The starting design is a nanobody that sits against the strands, loops and a helix of its target, a CASTOR ACT domain-containing protein. All structures and binding outcomes here come from computation, not measurement.

Target sequence: MSVADHQTLRVLEGRYVLERAVSDVGVAADGEVLAAVRGPDGGARMRRRDEAEDAWVALWNGDEAHPPDATGMLAAIVAPLAAGKVPVWVAASFDGDLVLIPVDRADEACELLRRAGHRVVG

Starting nanobody: QVQLVEYGGGSVQAGGYLRLSCVASGSLFDFFELGWYRQAPGKERELVASIVGKLFKSYADSVKGRFTISRDNAKNTVYLQMNSLKPEDTAVYYCAARPRGDPRGRYWGQGTQVTVSS

Here is the predicted structure of the unmutated complex.
Amino acid sequence: MSVADHQTLRVLEGRYVLERAVSDVGVAADGEVLAAVRGPDGGARMRRRDEAEDAWVALWNGDEAHPPDATGMLAAIVAPLAAGKVPVWVAASFDGDLVLIPVDRADEACELLRRAGHRVVG
Amino acid sequence: QVQLVEYGGGSVQAGGYLRLSCVASGSLFDFFELGWYRQAPGKERELVASIVGKLFKSYADSVKGRFTISRDNAKNTVYLQMNSLKPEDTAVYYCAARPRGDPRGRYWGQGTQVTVSS
């Protein structure tokens, strides 16, 4: 059994909305932004909006930090979600990965992850 | 047709506590999200607390650390524990539920009055 197959995922506080990045304001300039991507489409960011109805919630697998060259860590999380047809937004960080899921699929996603062998904690 | 009925409202002195209950006529598993909203006179209805599944809780900034949402699936009931109540918490409190089959849908209870006096 590998570490990738039995990860602990922590629920992060808050709700997040996916926005197009319409300015060059980065994560450091806006404390409500959890993650941002500068992409060829203009990029995107996840901004904290705790009262949003159509929002995303965030899972973090980095409390037990893994080296940047570890393989399969993110795949082991997103593969069971993909098999259940759960949309994801992901960002890799230094110690771990952020996996965001739509709020209306969140408890289903937790069950899929638990069936796959992962532990989801609040 | 789903019915939500709130219980536990009333009058209390500032610093006191109340526990609200919301009983659903069907199974709580039919809903992905359960929540509490409130509306004070002359103001818009605002989110107080929500729960998705068992783990994903969210609170308005004005109630964080004082209010706790929880659910008892066997009793088809969602709760709001309100501690350290302030006069600003005075409002009609509404239970709300968002169904899995239509995530843009929403069911509301009739509301229960909470009054916090100085």

CDR2 supplies most of the hydrophobic contact. Its Phe56 nestles among target Val11, Val57, Leu59, Ala106 and Cys110, with Leu55 and Val52 alongside, while Phe32 of CDR1 rests on target Val103 and Asp104. Charges do much of the rest: binder Glu33 pairs with target Arg15, and the CDR3 arginines reach target Glu53, Asp54 and Asp107.

Each variant is built on the best design so far, called the reference. Residues belong to the nanobody unless marked as the target's.

The first variant changes Val52 to Phe, Arg100 to Tyr and Pro103 to Thr. Val52 lies against target Val103, Arg100 forms a salt bridge with target Asp107, and Pro103 grazes target Asp104. Predicted affinity decreases sharply. No reliable pose emerges, so crowding by the larger ring at 52 is only a guess.

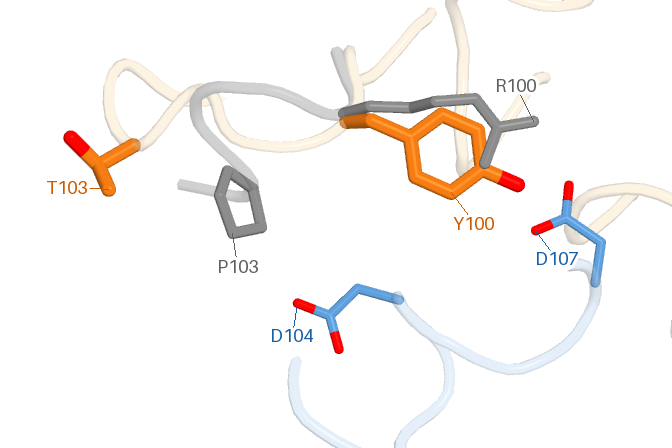
Arg100 to Tyr and Pro103 to Thr near target Asp104 and Asp107, with old side chains gray, new ones orange and target residues blue. Throughout, dashed lines are the polar contacts of just the one model drawn; some don't hold up in repeat predictions, and the text doesn't count them.

Next, Val52 to Phe comes with Phe56 to Tyr and Pro103 to Arg, bringing in the ring that fills the patch around target Leu59. This ranks far worse, with no dependable placement. Burying a tyrosine hydroxyl among nonpolar side chains could be costly, though either other mutation might be responsible.

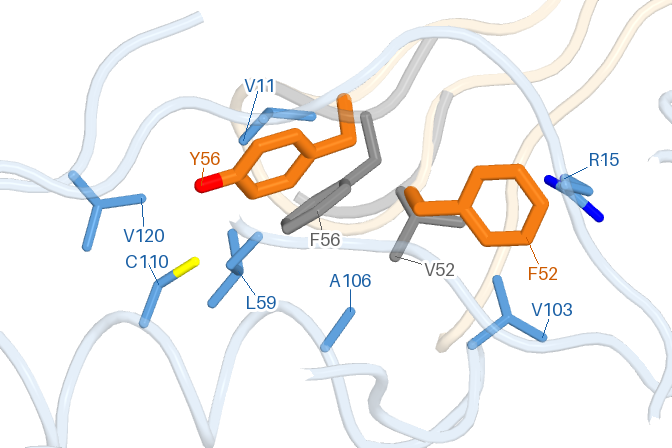
Phe56 to Tyr and Val52 to Phe, with target Val11, Leu59, Val103 and Cys110.

Gly53 to Leu, Phe56 to Leu and Arg106 to Val alter a glycine skimming target Asp107, the same ring, and a salt bridge to target Glu53. Computed binding goes down steeply. The pose is uncertain, but a smaller side chain at 56 and a missing charge at 106 could both remove useful contact.

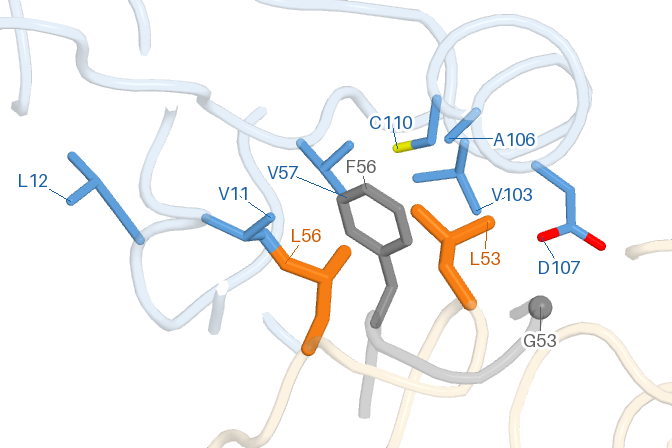
Phe56 to Leu and Gly53 to Leu, with target Val11, Val57 and Asp107.

Another variant takes Phe56 to Met, Arg100 to His and Gly105 to Lys. Phe56 occupies the hydrophobic patch, Arg100 pairs with target Asp107, and Gly105 has no lasting contact. It ranks better and becomes the reference, carrying all three mutations forward.

Met56 keeps most of the patch, loses target Leu59, touches target Asp107 and makes a backbone hydrogen bond to target Arg15. Neither His100 nor Lys105 holds a steady contact. Elsewhere, Ser58 settles against target Arg15 and Arg98 is no longer close to that like charge, although Leu55 loses target Val11. Flexible methionine may let CDR2 seat differently, but its effect is not isolated. The salt bridge from position 100 appears dispensable.

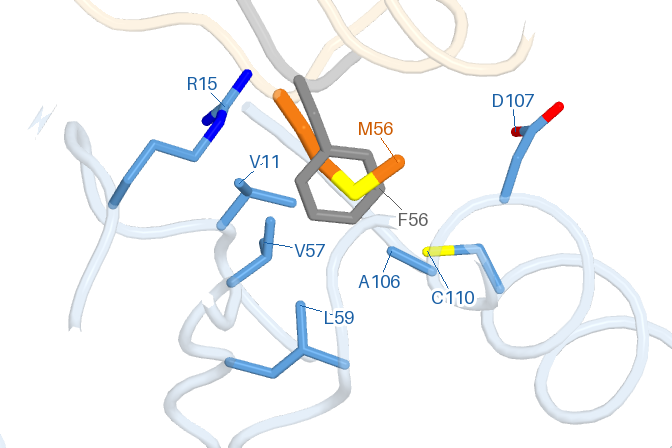
Phe56 to Met among target Val11, Arg15, Val57, Leu59 and Cys110.

On this reference come Glu33 to Asp, His100 to Lys and Asp102 to Ser. Of the old residues, only Glu33 has a steady partner, target Arg15. The variant is predicted to bind much worse and cannot be placed reliably. A shorter reach at 33 or a changed CDR3 shape might matter, but the contacts do not settle it.

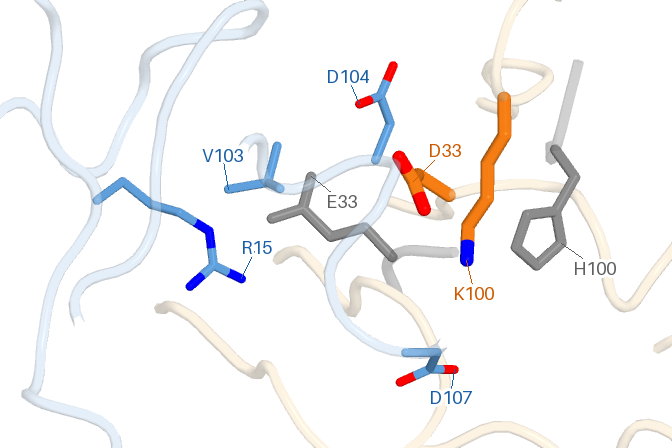
Glu33 to Asp and His100 to Lys, with target Arg15, Asp104 and Asp107.

Ser50 to Ala, Gly53 to Asp and Pro103 to His replace a hydrogen bond partner of target Arg15 and residues brushing target Asp107 and Asp104. The ranking is far worse, and the binding mode is unresolved. An aspartate at 53 could be repelled by target Asp107.

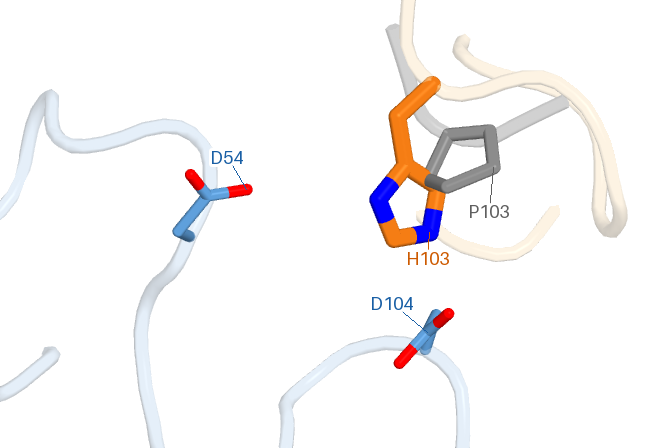
Pro103 to His, with target Asp54 and Asp104.

Phe32 to Asn and Val52 to Phe change residues that lean on target Val103, while Tyr59 to Arg changes one lightly touching target Glu13, Arg48 and Asp50. There is a large decrease in predicted affinity, with no trustworthy pose. Disturbed packing around target Val103 is a plausible cause.

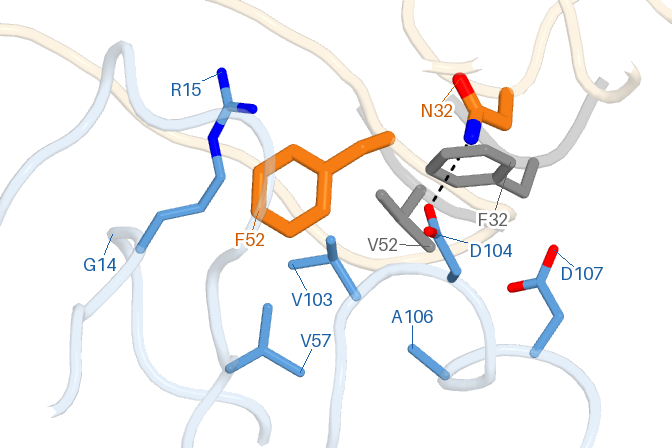
Val52 to Phe and Phe32 to Asn around target Val103 and Asp104.

The next mutations are Met56 to Ile, Ser58 to His and Arg98 to Met. Met56 sits in the hydrophobic patch, Ser58 touches target Gly14 and Arg15 and hydrogen bonds to target Asp50, and Arg98 hydrogen bonds to the backbone of target Glu53. This variant ranks much worse. Its geometry is unclear, though methionine cannot donate arginine's side-chain hydrogen bonds.

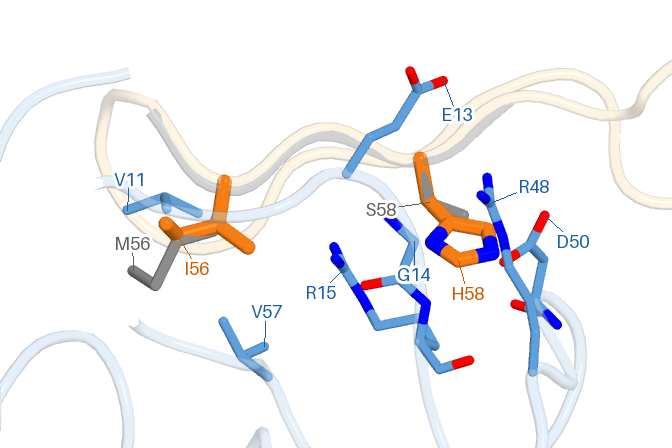
Met56 to Ile and Ser58 to His, with target Val11, Gly14, Arg15 and Asp50.

Phe32 to Asp, Ile51 to Asp and Ser58 to Gln involve the ring on target Val103 and Asp104, a residue just reaching target Arg15, and the serine bonded to target Asp50. Computed binding goes down a long way.

The nanobody shifts. Asp32 keeps only target Asp104, Asp51 has no stable contact, and Gln58 hydrogen bonds to target Arg15 and the backbone of target Leu12. Framework Tyr37 and Arg45 pick up target Asp50 and Glu51, but Leu47 leaves target Glu51 and Leu55 leaves target Val120 and Val121. The new polar contacts apparently fail to repay the lost packing.

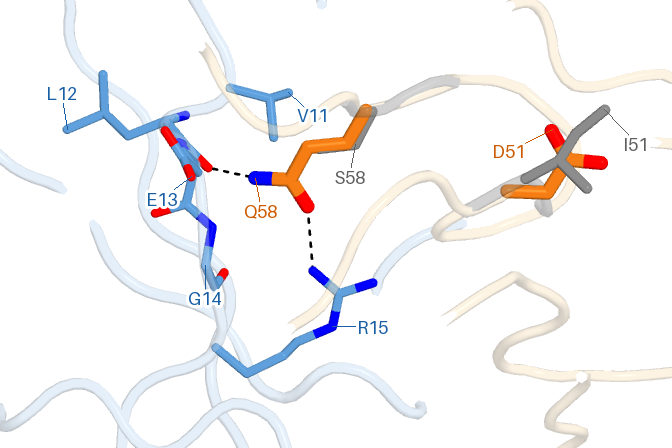
Ser58 to Gln and Ile51 to Asp beside target Val11 through Arg15.

Met56 to Ile and Ser58 to His are then combined with Lys57 to Gln, at a residue whose backbone hydrogen bonds to that of target Gly14. Predicted affinity decreases greatly. Ile56 retains only target Val11, Val57 and Ala106, Gln57 loses the backbone bond, and His58 rests on target Asp50 without hydrogen bonding. Since glutamine has the same backbone as lysine, the lost bond suggests that this stretch of CDR2 sits less snugly.

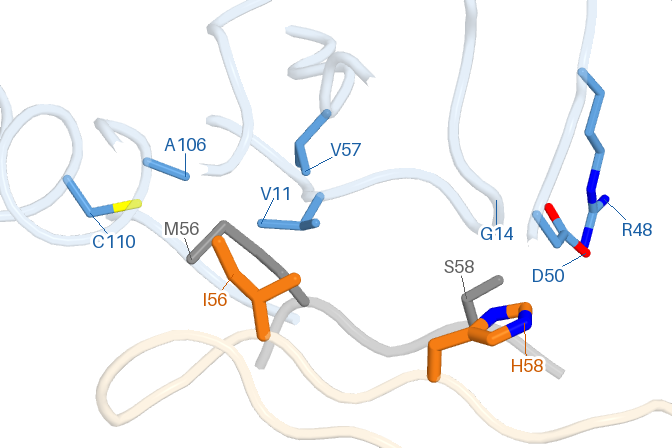
Met56 to Ile and Ser58 to His, with target Val11, Asp50, Val57 and Ala106.

Ser50 to Gln, Gly53 to Asn and Met56 to His act at the contacts with target Arg15, target Asp107 and the hydrophobic patch, respectively. The result ranks far worse and has no convincing pose. Histidine may be too polar for that patch.

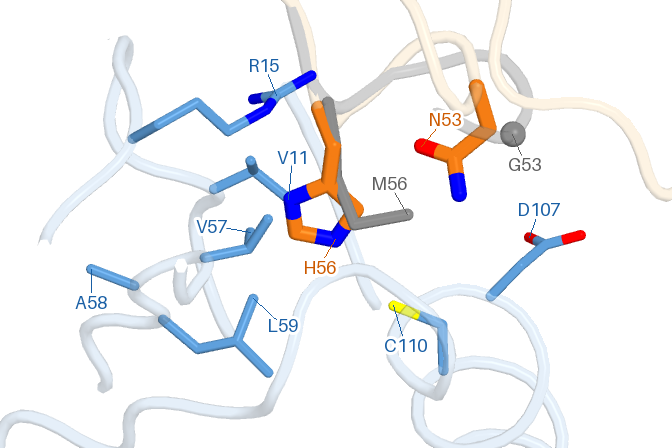
Met56 to His and Gly53 to Asn, with target Val57, Leu59 and Asp107.

Gly53 to Ser, next to target Asp107, accompanies Lys57 to Ser and Ser58 to Lys, both along target Gly14. Binding is predicted to be much worse. With the placement in doubt, one can only suspect that Lys58 is too long, or too positive beside target Arg15.

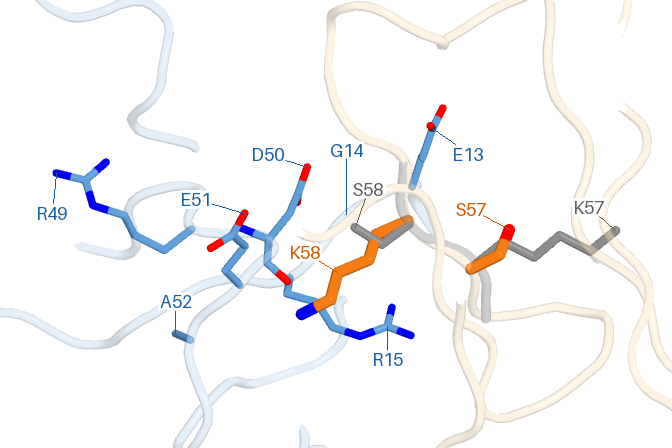
Ser58 to Lys and Lys57 to Ser, with target Gly14, Arg15 and Asp50.

Tyr59 to Arg, Arg98 to Ile and Arg106 to Gly swap the tyrosine near target Arg48 and both arginines that engage target Glu53. Computed binding goes down heavily, leaving no clear pose. Stripping positive charge from opposite an acidic loop is a likely contributor.

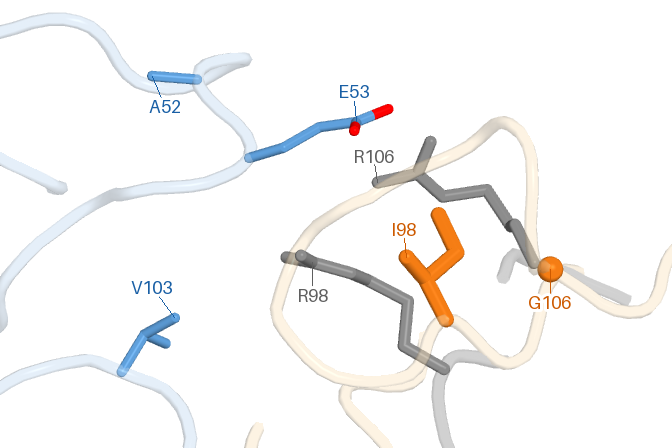
Arg98 to Ile and Arg106 to Gly, with target Ala52, Glu53 and Val103.

Phe32 to Val, Gly53 to Ser and Tyr59 to Met change the ring on target Val103 and the glancing contacts near target Asp107 and Glu13. The variant ranks far worse, without a settled position on the target. Valine may be too small to cover the surface that phenylalanine does.

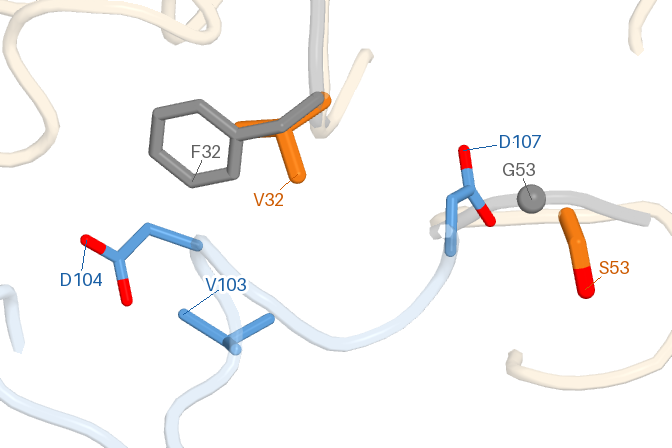
Phe32 to Val and Gly53 to Ser, with target Val103, Asp104 and Asp107.

Phe32 to Arg and Val52 to Ala revisit target Val103, while Leu55 to Lys replaces the side chain lying on target Val120, Val121 and Gly122. Predicted affinity decreases sharply. No pose is credible, perhaps because charged or shortened side chains now face nonpolar surface.

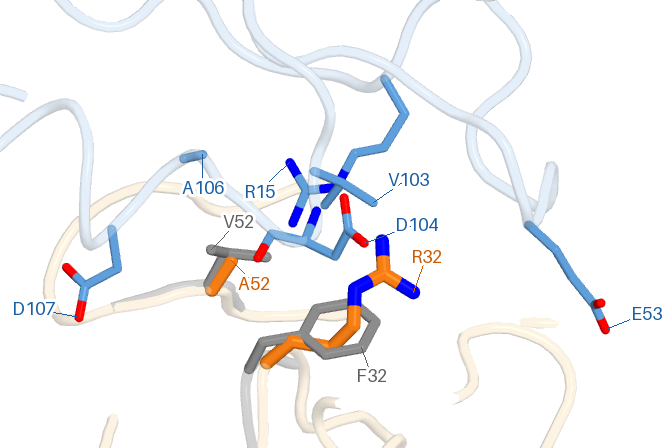
Phe32 to Arg and Val52 to Ala, with target Arg15, Val103 and Asp104.

Gly53 to Asn, Leu55 to Ser and Tyr59 to Ala alter that same leucine and the light touches on target Asp107 and Glu13. This is predicted to bind far worse, again with uncertain geometry. Serine would probably leave target Val120 and Val121 poorly covered.

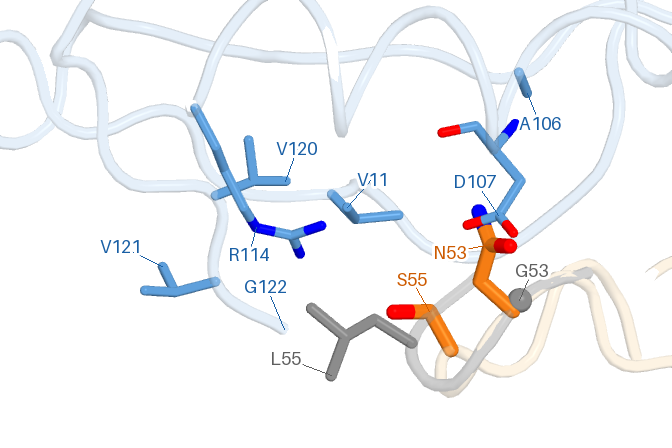
Leu55 to Ser and Gly53 to Asn, with target Asp107, Val120 and Val121.

Ser50 to Leu, Met56 to Phe and His100 to Lys change the serine bonded to target Arg15, the occupant of the hydrophobic patch, and a residue without a steady partner. Predicted affinity increases, and this variant becomes the reference with all three mutations.

Leu50 lies against target Arg15, plausibly using the nonpolar part of the arginine side chain. Phe56 regains target Leu59 and Leu55 regains target Val11, while Lys100 makes no lasting contact. Fuller packing may outweigh the return of Arg98 to the vicinity of target Arg15, though no single mutation can take the credit.

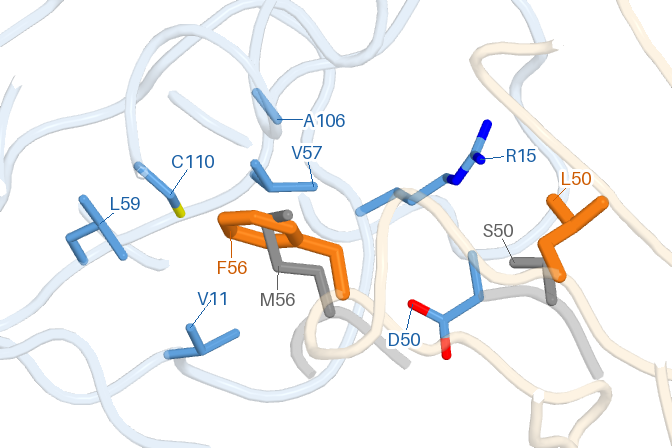
Met56 to Phe and Ser50 to Leu, with target Val11, Arg15, Leu59 and Cys110.

Glu33 to Asp and Leu50 to Ser then change partners of target Arg15, and Arg106 to Lys changes a partner of target Glu53. Computed binding is essentially unchanged, so the reference stays. Asp33 and Lys106 preserve the salt bridges, and Ser50 restores its hydrogen bond, so these look like roughly even trades. Because Asp33 and Lys100 are tolerated together here, suspicion for their earlier poor showing moves toward Asp102 to Ser, although the backgrounds differ.

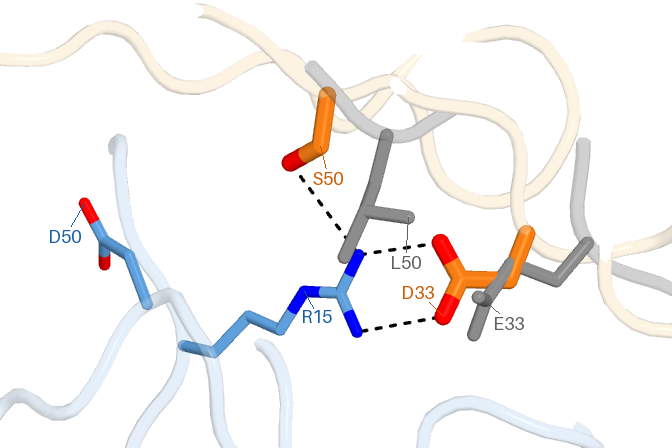
Leu50 to Ser and Glu33 to Asp, with target Arg15 and Asp50.

The best design overall is therefore the reference that introduced Leu50. Its net changes from the start are Ser50 to Leu, Arg100 to Lys and Gly105 to Lys. It ranks far better than the starting nanobody, with moderate confidence in its modelled interface.

Final nanobody: QVQLVEYGGGSVQAGGYLRLSCVASGSLFDFFELGWYRQAPGKERELVALIVGKLFKSYADSVKGRFTISRDNAKNTVYLQMNSLKPEDTAVYYCAARPKGDPRKRYWGQGTQVTVSS

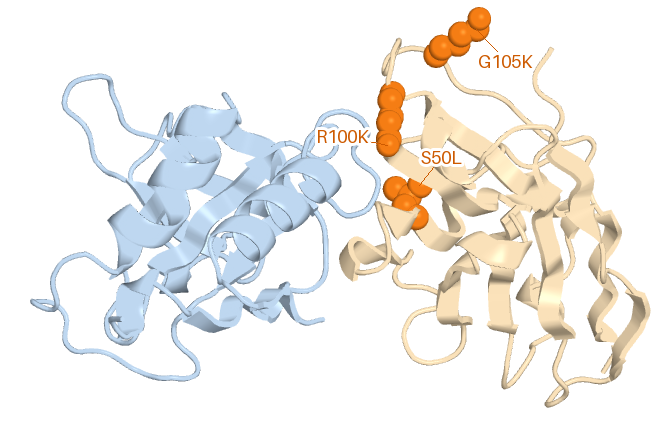
The final complex, with the target pale blue, the binder pale orange and side chains that differ from the start as orange spheres.

Against this target, the predictions favor a hydrophobic center: Phe or Met at binder position 56 for the patch around target Val11, Val57 and Cys110, Leu55 against target Val120, and Phe32 and Val52 on target Val103. Target Arg15 is suited by an acid at binder position 33 and Leu or Ser at 50. The acidic target loop from Asp50 to Asp54 is matched by binder Ser58, Lys64, Arg98 and a positive residue at 106, whereas position 100 needs no salt bridge.

The predictions disfavor variants with polar replacements at 32 or 55, Phe at 52, Tyr, His, Leu or Ile at 56, larger residues at 53 or 58, replacements of Tyr59, or no charge at 98 or 106. These mutations were always tested in company, so each is a warning rather than a proven cause.